# Designing a nanobody against a RelE family toxin

The target is a RelE family toxin from Desulfuromonadia, or possibly one domain of it.

Target sequence: MFELIVRPEAESELADAFDWYEDRVSGLGSDFLLNVDAAFHSILRNPRQFPVVHNNLRRTLIRRFPYQIFFLLEETRVVVLAVFHAKRNPRRWMKRGG

Starting nanobody, numbered sequentially along the chain: QVQLQESGGGLVQAGGSLRLSCAVSGIDFSMAIMYWYRQAPGKQRELVAIILRAGGTAYADSAKGRFTISRDNTKNTVYLQMDNLKPEDTAVYYCNALIRGERYWGQGTQVTVSS

Predicted complex (target, then binder):
């Protein structure tokens, strides 16, 4: 069983995305977080199912929303490095992961 | 029928601590994503903290490093430990549950931080 660690940068990105969606439609930010939670659950159940995109950095999509989760798999931990909108420049998160 | 009841608010001096609790009934608490929000007079309600079913947490910038959200599924309760309180933290604090696409709100508990 893996421990889930969400890095400060990814926490901020989650909060920012929540605020953005909630400002548009009441309840939409909550829907976003529900889908983030489902993605985290899926990662914890089988983190190796998700493709490595840069060395040890793995990626998954968030259902219904144009966001991606980037994470590292460690021996006992999953470390979420970034939660990015799919249209953002990928070089920002690639530097975090190495 | 779903009920969320906050408690633990009150008056505290700056630098002090409070622990808020939110007892939840009428739903399967273990399936809920739990939130703390707050609303100061004349301001919009704002997110403070989230705790996901998988155990992940997220915090607003204003809460990072000072507040800790936690949950106890055996007591159907979510907590907000608030340390190093500032006058800017004065607000009504609400818990919120999201389960199966439905959102449920508590009645709120007042936190007042005096300088």
């Amino acid at each position: 069983m893996f421990e889930l660690i969400v890095r400060p940068e990814a926490e901020s990105e989650l909060a920012d995305a929540f605020d953005w969606y909630e400002d548009r439609v009441s309840g939409l930010g909550s829907d976003f977080l529900l889908n983030v939670d489902a993605a985290f659950h899926s990662i914890l159940r089988n983190p190796r199912q998700f493709p490595v995109v840069h060395n040890n950095l793995r990626r998954t999509l968030i259902r219904r929303f144009p966001y991606q989760i980037f994470f590292l798999l460690e021996e006992t931990r999953v470390v979420v490095l970034a939660v990015f909108h799919a249209k953002r420049n990928p070089r920002r998160w690639m530097k975090r992961g190495g | 029928q779903v009920q969320l009841q906050e408690s633990g608010g009150g008056l505290v001096q700056a630098g002090g601590s409070l622990r808020l609790s939110c007892a939840v009934s009428g739903i399967d608490f273990s399936m809920a994503i739990m939130y703390w929000y707050r609303q100061a007079p004349g301001k919009q309600r704002e997110l403070v903290a989230i705790i996901l079913r998988a155990g992940g947490t997220a915090y607003a910038d204003s809460a990072k490093g000072r507040f800790t959200i936690s949950r106890d599924n055996t007591k159907n309760t979510v907590y907000l430990q608030m340390d190093n309180l500032k006058p800017e933290d004065t607000a009504v604090y609400y818990c919120n549950a999201l389960i199966r696409g439905e959102r449920y709100w508590g009645q709120g508990t007042q936190v007042t931080v005096s300088s």

All structures and outcomes here are computed, and none has been checked by experiment.

## 1. R53I

What happens when R53I puts a branched hydrocarbon in place of a long, positive side chain in the nanobody's CDR2? The change is predicted to be harmful. Neither the starting design nor the variant is placed reliably on the target, so the comparison is uncertain and no contacts can explain it. The starting design remains the parent.

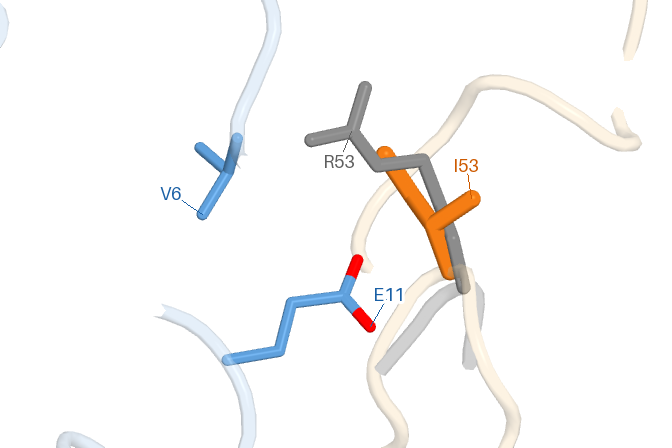
R53I near target V6 and E11, with the old binder laid onto the new pose; in close-ups the old side chain is gray, the new one orange and target residues blue. In every panel, a dashed line is a polar contact in that particular model; a bond that most other predictions lack is treated as absent in the text.

## 2. L52Y

How does L52Y, which brings a phenol ring to the neighboring CDR2 position, compare? It is predicted to be deleterious and is dropped. Both poses are again doubtful, so the result says little about the surroundings of this side chain.

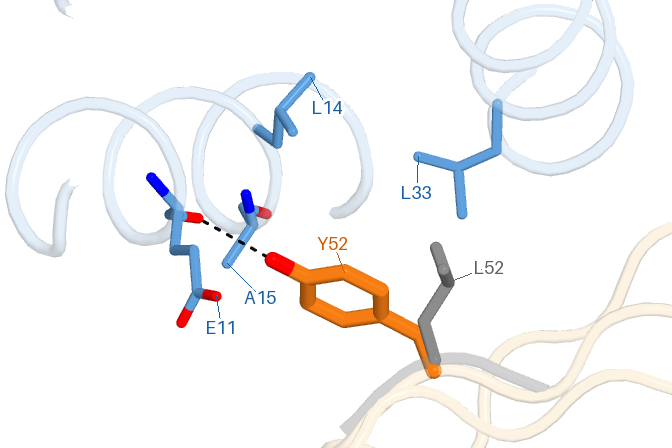
L52Y near target E11, L14, A15 and L33, with the old binder laid onto the new pose.

## 3. R53S

What does a small, polar side chain do in CDR2, as in R53S? The predicted effect is strongly beneficial. Where the parent has no dependable pose, the variant settles against a target helix. S53 hydrogen-bonds to target D37 and H41, and its backbone also bonds to D37.

Serine probably fits where arginine is too long, while offering a hydroxyl that isoleucine lacks. This variant becomes the parent.

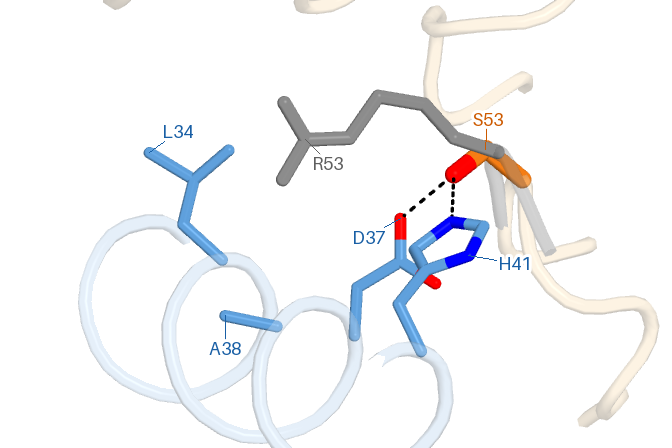
R53S with target L34, D37, A38 and H41.

## 4. I33F

How does CDR1 respond to the larger, aromatic side chain of I33F? The change is predicted to be harmful. Both isoleucine and phenylalanine rest against target L33, L34 and D37. Elsewhere, binder A58 gains contact with target L14 and binder Y59 with target E11, but binder L98 loses target L34. The ring may shift the nanobody without improving its fit, and I33 stays.

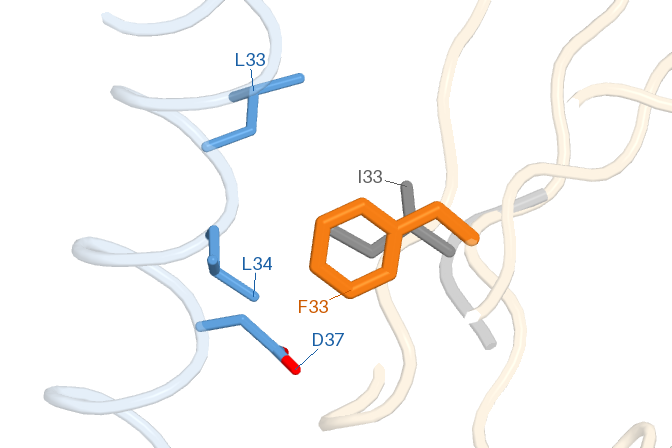
I33F with target L33, L34 and D37.

## 5. T57N

What follows when T57N trades a hydroxyl for an amide in CDR2? A deleterious effect is predicted, and the parent stands. T57 hydrogen-bonds to target E11, whereas N57 only brushes it. Asparagine can donate hydrogen bonds too, but its longer side chain may be harder to accommodate here.

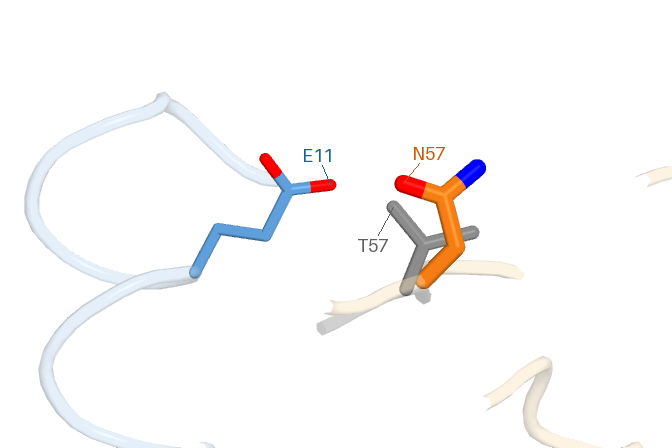
T57N beside target E11.

## 6. Y59E

What comes of adding a negative charge to CDR2 with Y59E? It is predicted to be very harmful. Y59 makes only glancing contact with target E11 and A15, but E59 brings its carboxylate close to that of E11. Binder I33 also loses contact with target D37.

Repulsion between like charges is the likely cause, so even a position that contributes little can be costly to change. The variant is discarded.

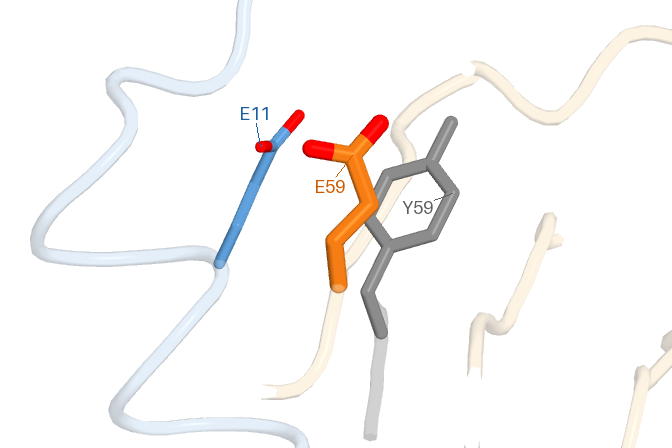
Y59E beside target E11.

## 7. G55N

What is the effect of giving a CDR2 glycine a polar side chain, through G55N? The change is predicted to be deleterious and is not kept. Glycine and asparagine both just graze target L4, and binder Y59 gains contact with target E11. These contacts do not explain the decline.

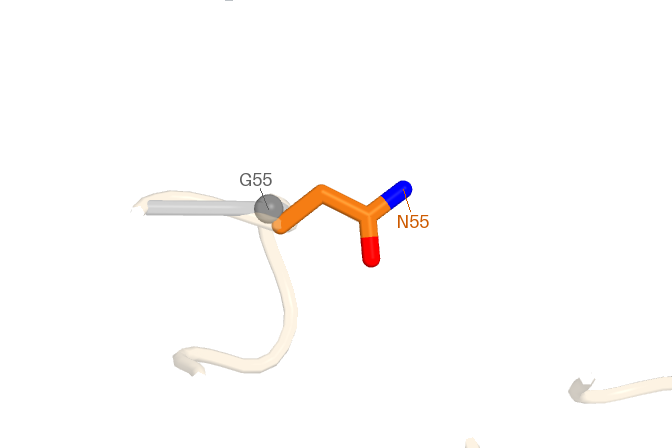
G55N, with no target residue close enough to be drawn.

## 8. L52H

How does the nanobody fare with L52H, an imidazole in place of a CDR2 leucine? The prediction is strongly deleterious. In the parent, L52 nestles against target L33, D37 and F40, while the variant can no longer be placed with confidence. A polar ring probably suits the greasy surface of L33 and F40 poorly, so leucine is retained.

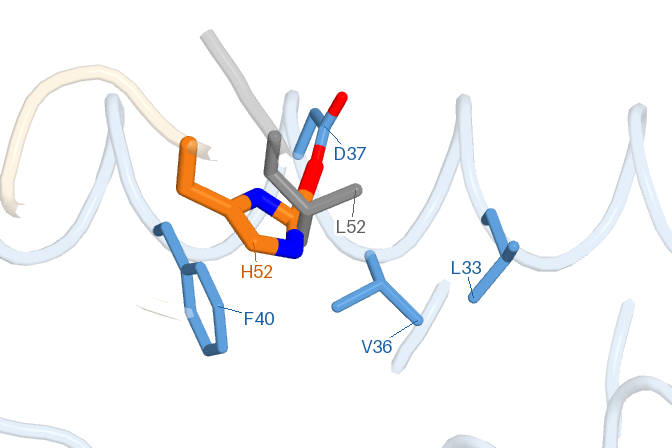
L52H with target L33, V36, D37 and F40.

## 9. G56N

What does G56N do at the second of CDR2's adjacent glycines? It is predicted to be severely harmful. G56 lightly touches target L4 and V6, both in a strand, and with asparagine the pose becomes unreliable. There may be no room for a side chain, or the loop may need backbone angles that glycine adopts most easily. The parent is unchanged.

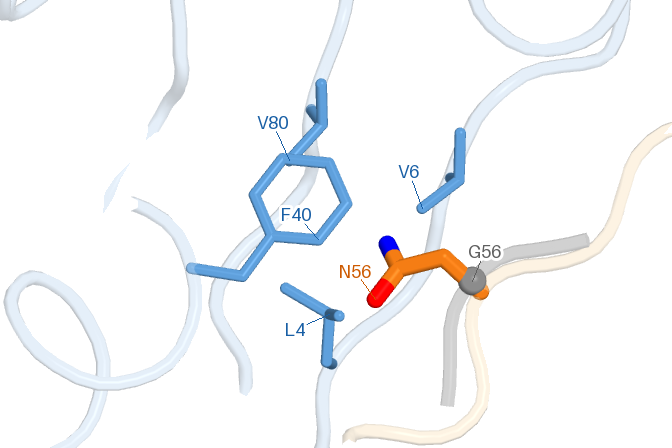
G56N near target L4, V6, F40 and V80, with the variant laid onto the earlier design's pose.

## 10. R103H

What about CDR3, where R103H swaps arginine for histidine? This change is predicted to be highly beneficial. Both residues hydrogen-bond to target S30, so the contacts do not account for the gain. Histidine is shorter, less flexible and usually uncharged, and any of these properties might matter. The new parent carries R53S/R103H.

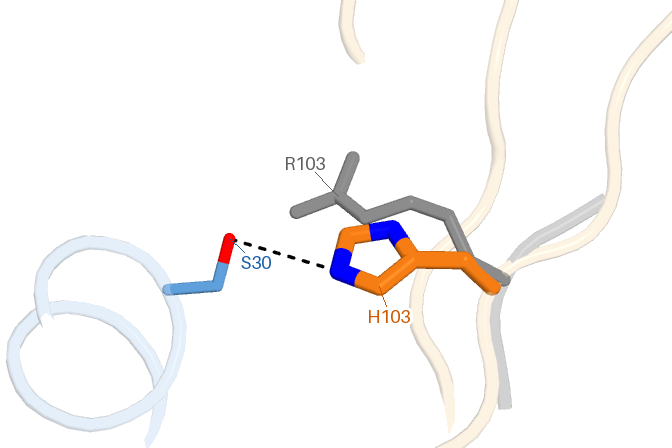
R103H beside target S30.

## 11. M31V

What happens when M31V shortens a hydrophobic side chain in CDR1? The predicted effect is harmful. M31 just reaches target H41, while V31 keeps no consistent contact with the target. Methionine's length and flexibility may be what allow that touch, and it stays in place.

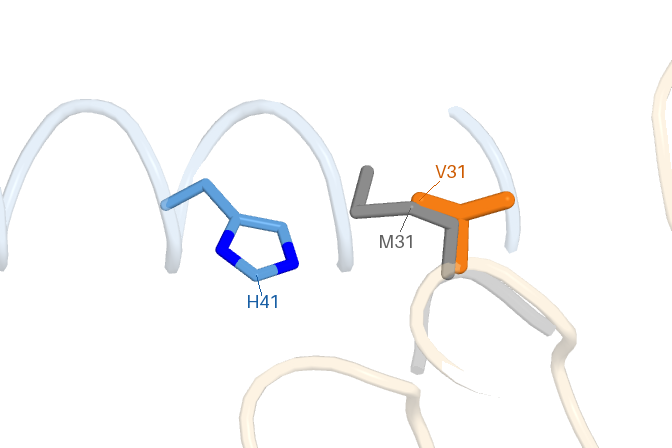
M31V near target H41.

## 12. A54V

How does A54V, which adds two methyl groups in CDR2, turn out? It is predicted to be strongly deleterious. A54 lies against target F40 and H41, and its backbone hydrogen-bonds to target D37. Valine keeps F40 and H41 and also reaches target L4 and L44, but the backbone bond is lost.

The branched side chain probably pushes the loop away from D37, at a cost the extra hydrophobic contact cannot repay. Alanine is kept.

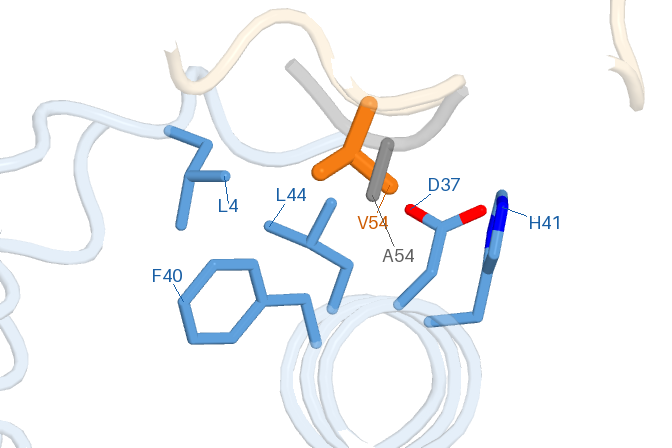
A54V with target L4, D37, F40, H41 and L44.

## 13. I50P

What does proline do at the start of CDR2, in I50P? The change is predicted to be harmful and is set aside. I50 sits against target F18 and L33, whereas P50 retains only L33. Binder Y35 also loses both its contact with target F18 and its hydrogen bond to target S30. Proline has less reach and no backbone NH, so it may disturb the strand that supports these neighboring side chains.

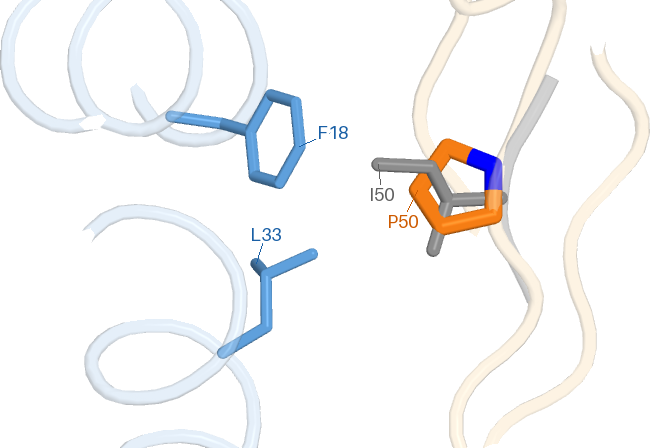
I50P with target F18 and L33.

## 14. T57S

What if T57S keeps this CDR2 hydroxyl but removes the methyl beside it? The change is predicted to be neutral, and the parent keeps threonine. The hydrogen bond to target E11 gives way to faint contact with target E11 and L14. Binder L52 also loses contact with target D37, and binder K64 its hydrogen bond to target S12.

Serine and asparagine both give up the E11 bond, yet only asparagine fares worse than its parent. Size or shape may therefore matter more here than the bond.

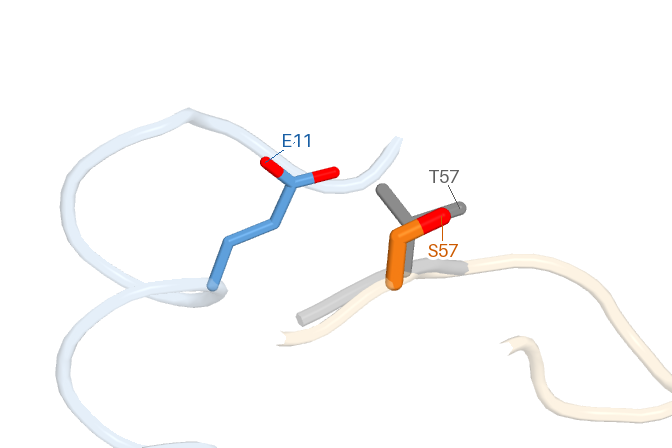
T57S beside target E11.

## 15. A58L

How does a longer hydrophobic side chain fare in CDR2 with A58L? It is predicted to be helpful. A58 touches target L14 and A15, and leucine keeps both while extending to target L33. Meanwhile, binder Y35 loses target L33, binder L52 loses target D37, and binder K64 no longer bonds to target S12.

Leucine probably fills hydrophobic space between the target's helices well enough to outweigh those losses. The parent now carries R53S/A58L/R103H.

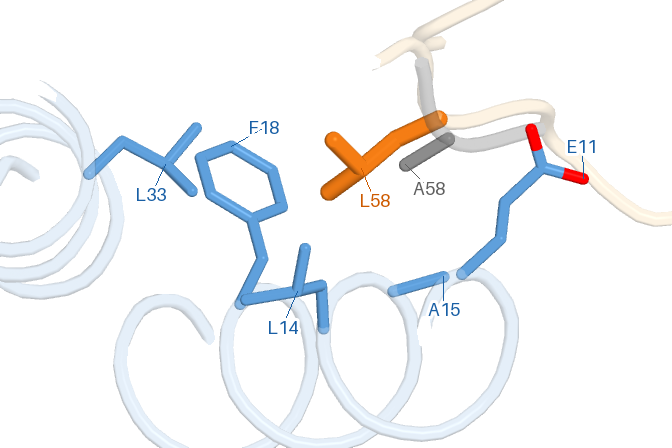
A58L with target E11, L14, A15, F18 and L33.

## 16. G55F

What results when G55F puts a large ring on a CDR2 glycine? The change is predicted to be harmless but brings no gain, so it is not adopted. G55 skims target L4 and F40, while F55 makes no lasting target contact. Binder L52 regains target D37, and binder A54 loses a backbone hydrogen bond to target H41.

The ring may point away from the interface. Since it is tolerated, bulk alone is unlikely to explain the earlier result with asparagine.

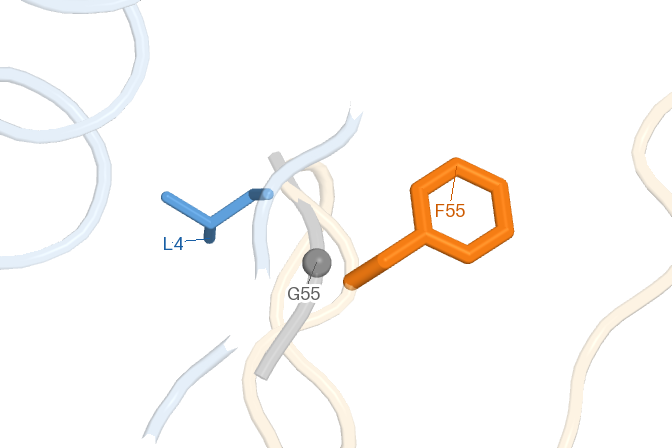
G55F near target L4.

## 17. Y59F

What happens when Y59F removes the hydroxyl from this CDR2 tyrosine? A neutral effect is predicted, and Y59 stays. Either ring makes only slight contact with target E11 and A15. The hydroxyl appears dispensable, which fits the idea that glutamate's trouble here is its charge.

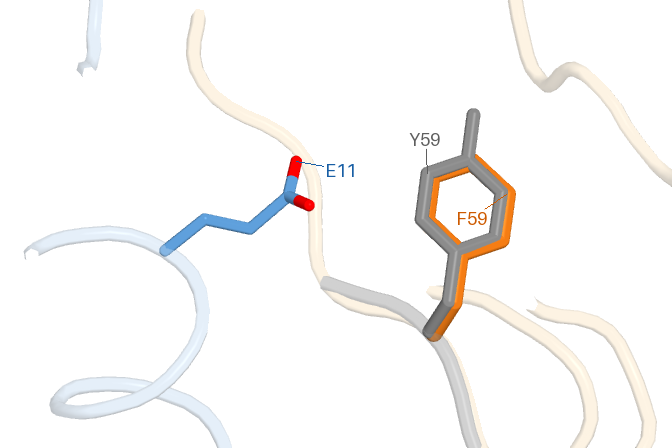
Y59F beside target E11.

## What the target wants from a binder

The best design overall carries R53S/A58L/R103H. It is predicted to be far better than the starting nanobody, and its interface is modelled with confidence.

Final sequence: QVQLQESGGGLVQAGGSLRLSCAVSGIDFSMAIMYWYRQAPGKQRELVAIILSAGGTLYADSAKGRFTISRDNTKNTVYLQMDNLKPEDTAVYYCNALIRGEHYWGQGTQVTVSS

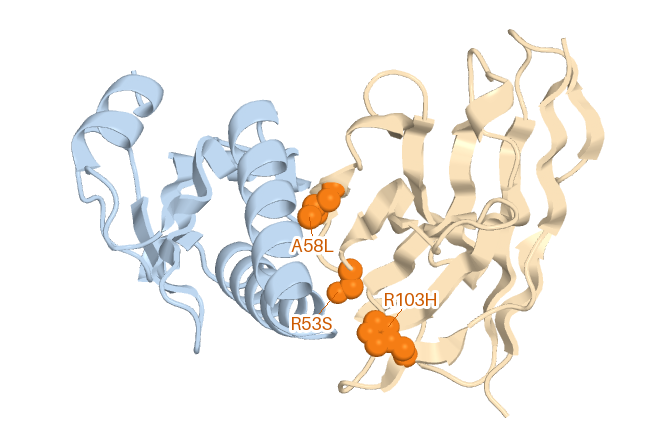
The final complex, with the target pale blue, the binder pale orange and side chains that differ from the start as orange spheres.

The predictions favor a compact CDR2 that hydrogen-bonds to target D37 and H41. Binder position 53 suits a small hydroxyl side chain, and position 54 suits alanine, whose backbone bonds to both residues. Glycine is preferred at 56 and a small residue at 57, where threonine bonds to target E11.

Around these bonds, the predictions favor hydrophobic side chains that fit the target's helices. Binder I33 covers target L33 and L34, I50 covers F18 and L33, L52 covers L33 and F40, and L58 covers L14, A15 and L33. Binder M31 reaches target H41. Binder Y35 and framework L47 meet target F18, Y35 also bonds to target S30, and binder L98 rests on target S30 and L34, though these three binder positions are untested. Histidine is favored over arginine at binder position 103, for reasons the contacts leave open.

The predictions argue against a negative charge near target E11. On the binder they also disfavor extra bulk at 33 or 54, a shorter side chain at 31, proline at 50, a polar ring at 52, and asparagine at 55, 56 or 57. Added contact appears most useful where it fills hydrophobic space and leaves the hydrogen bonds to target D37 intact.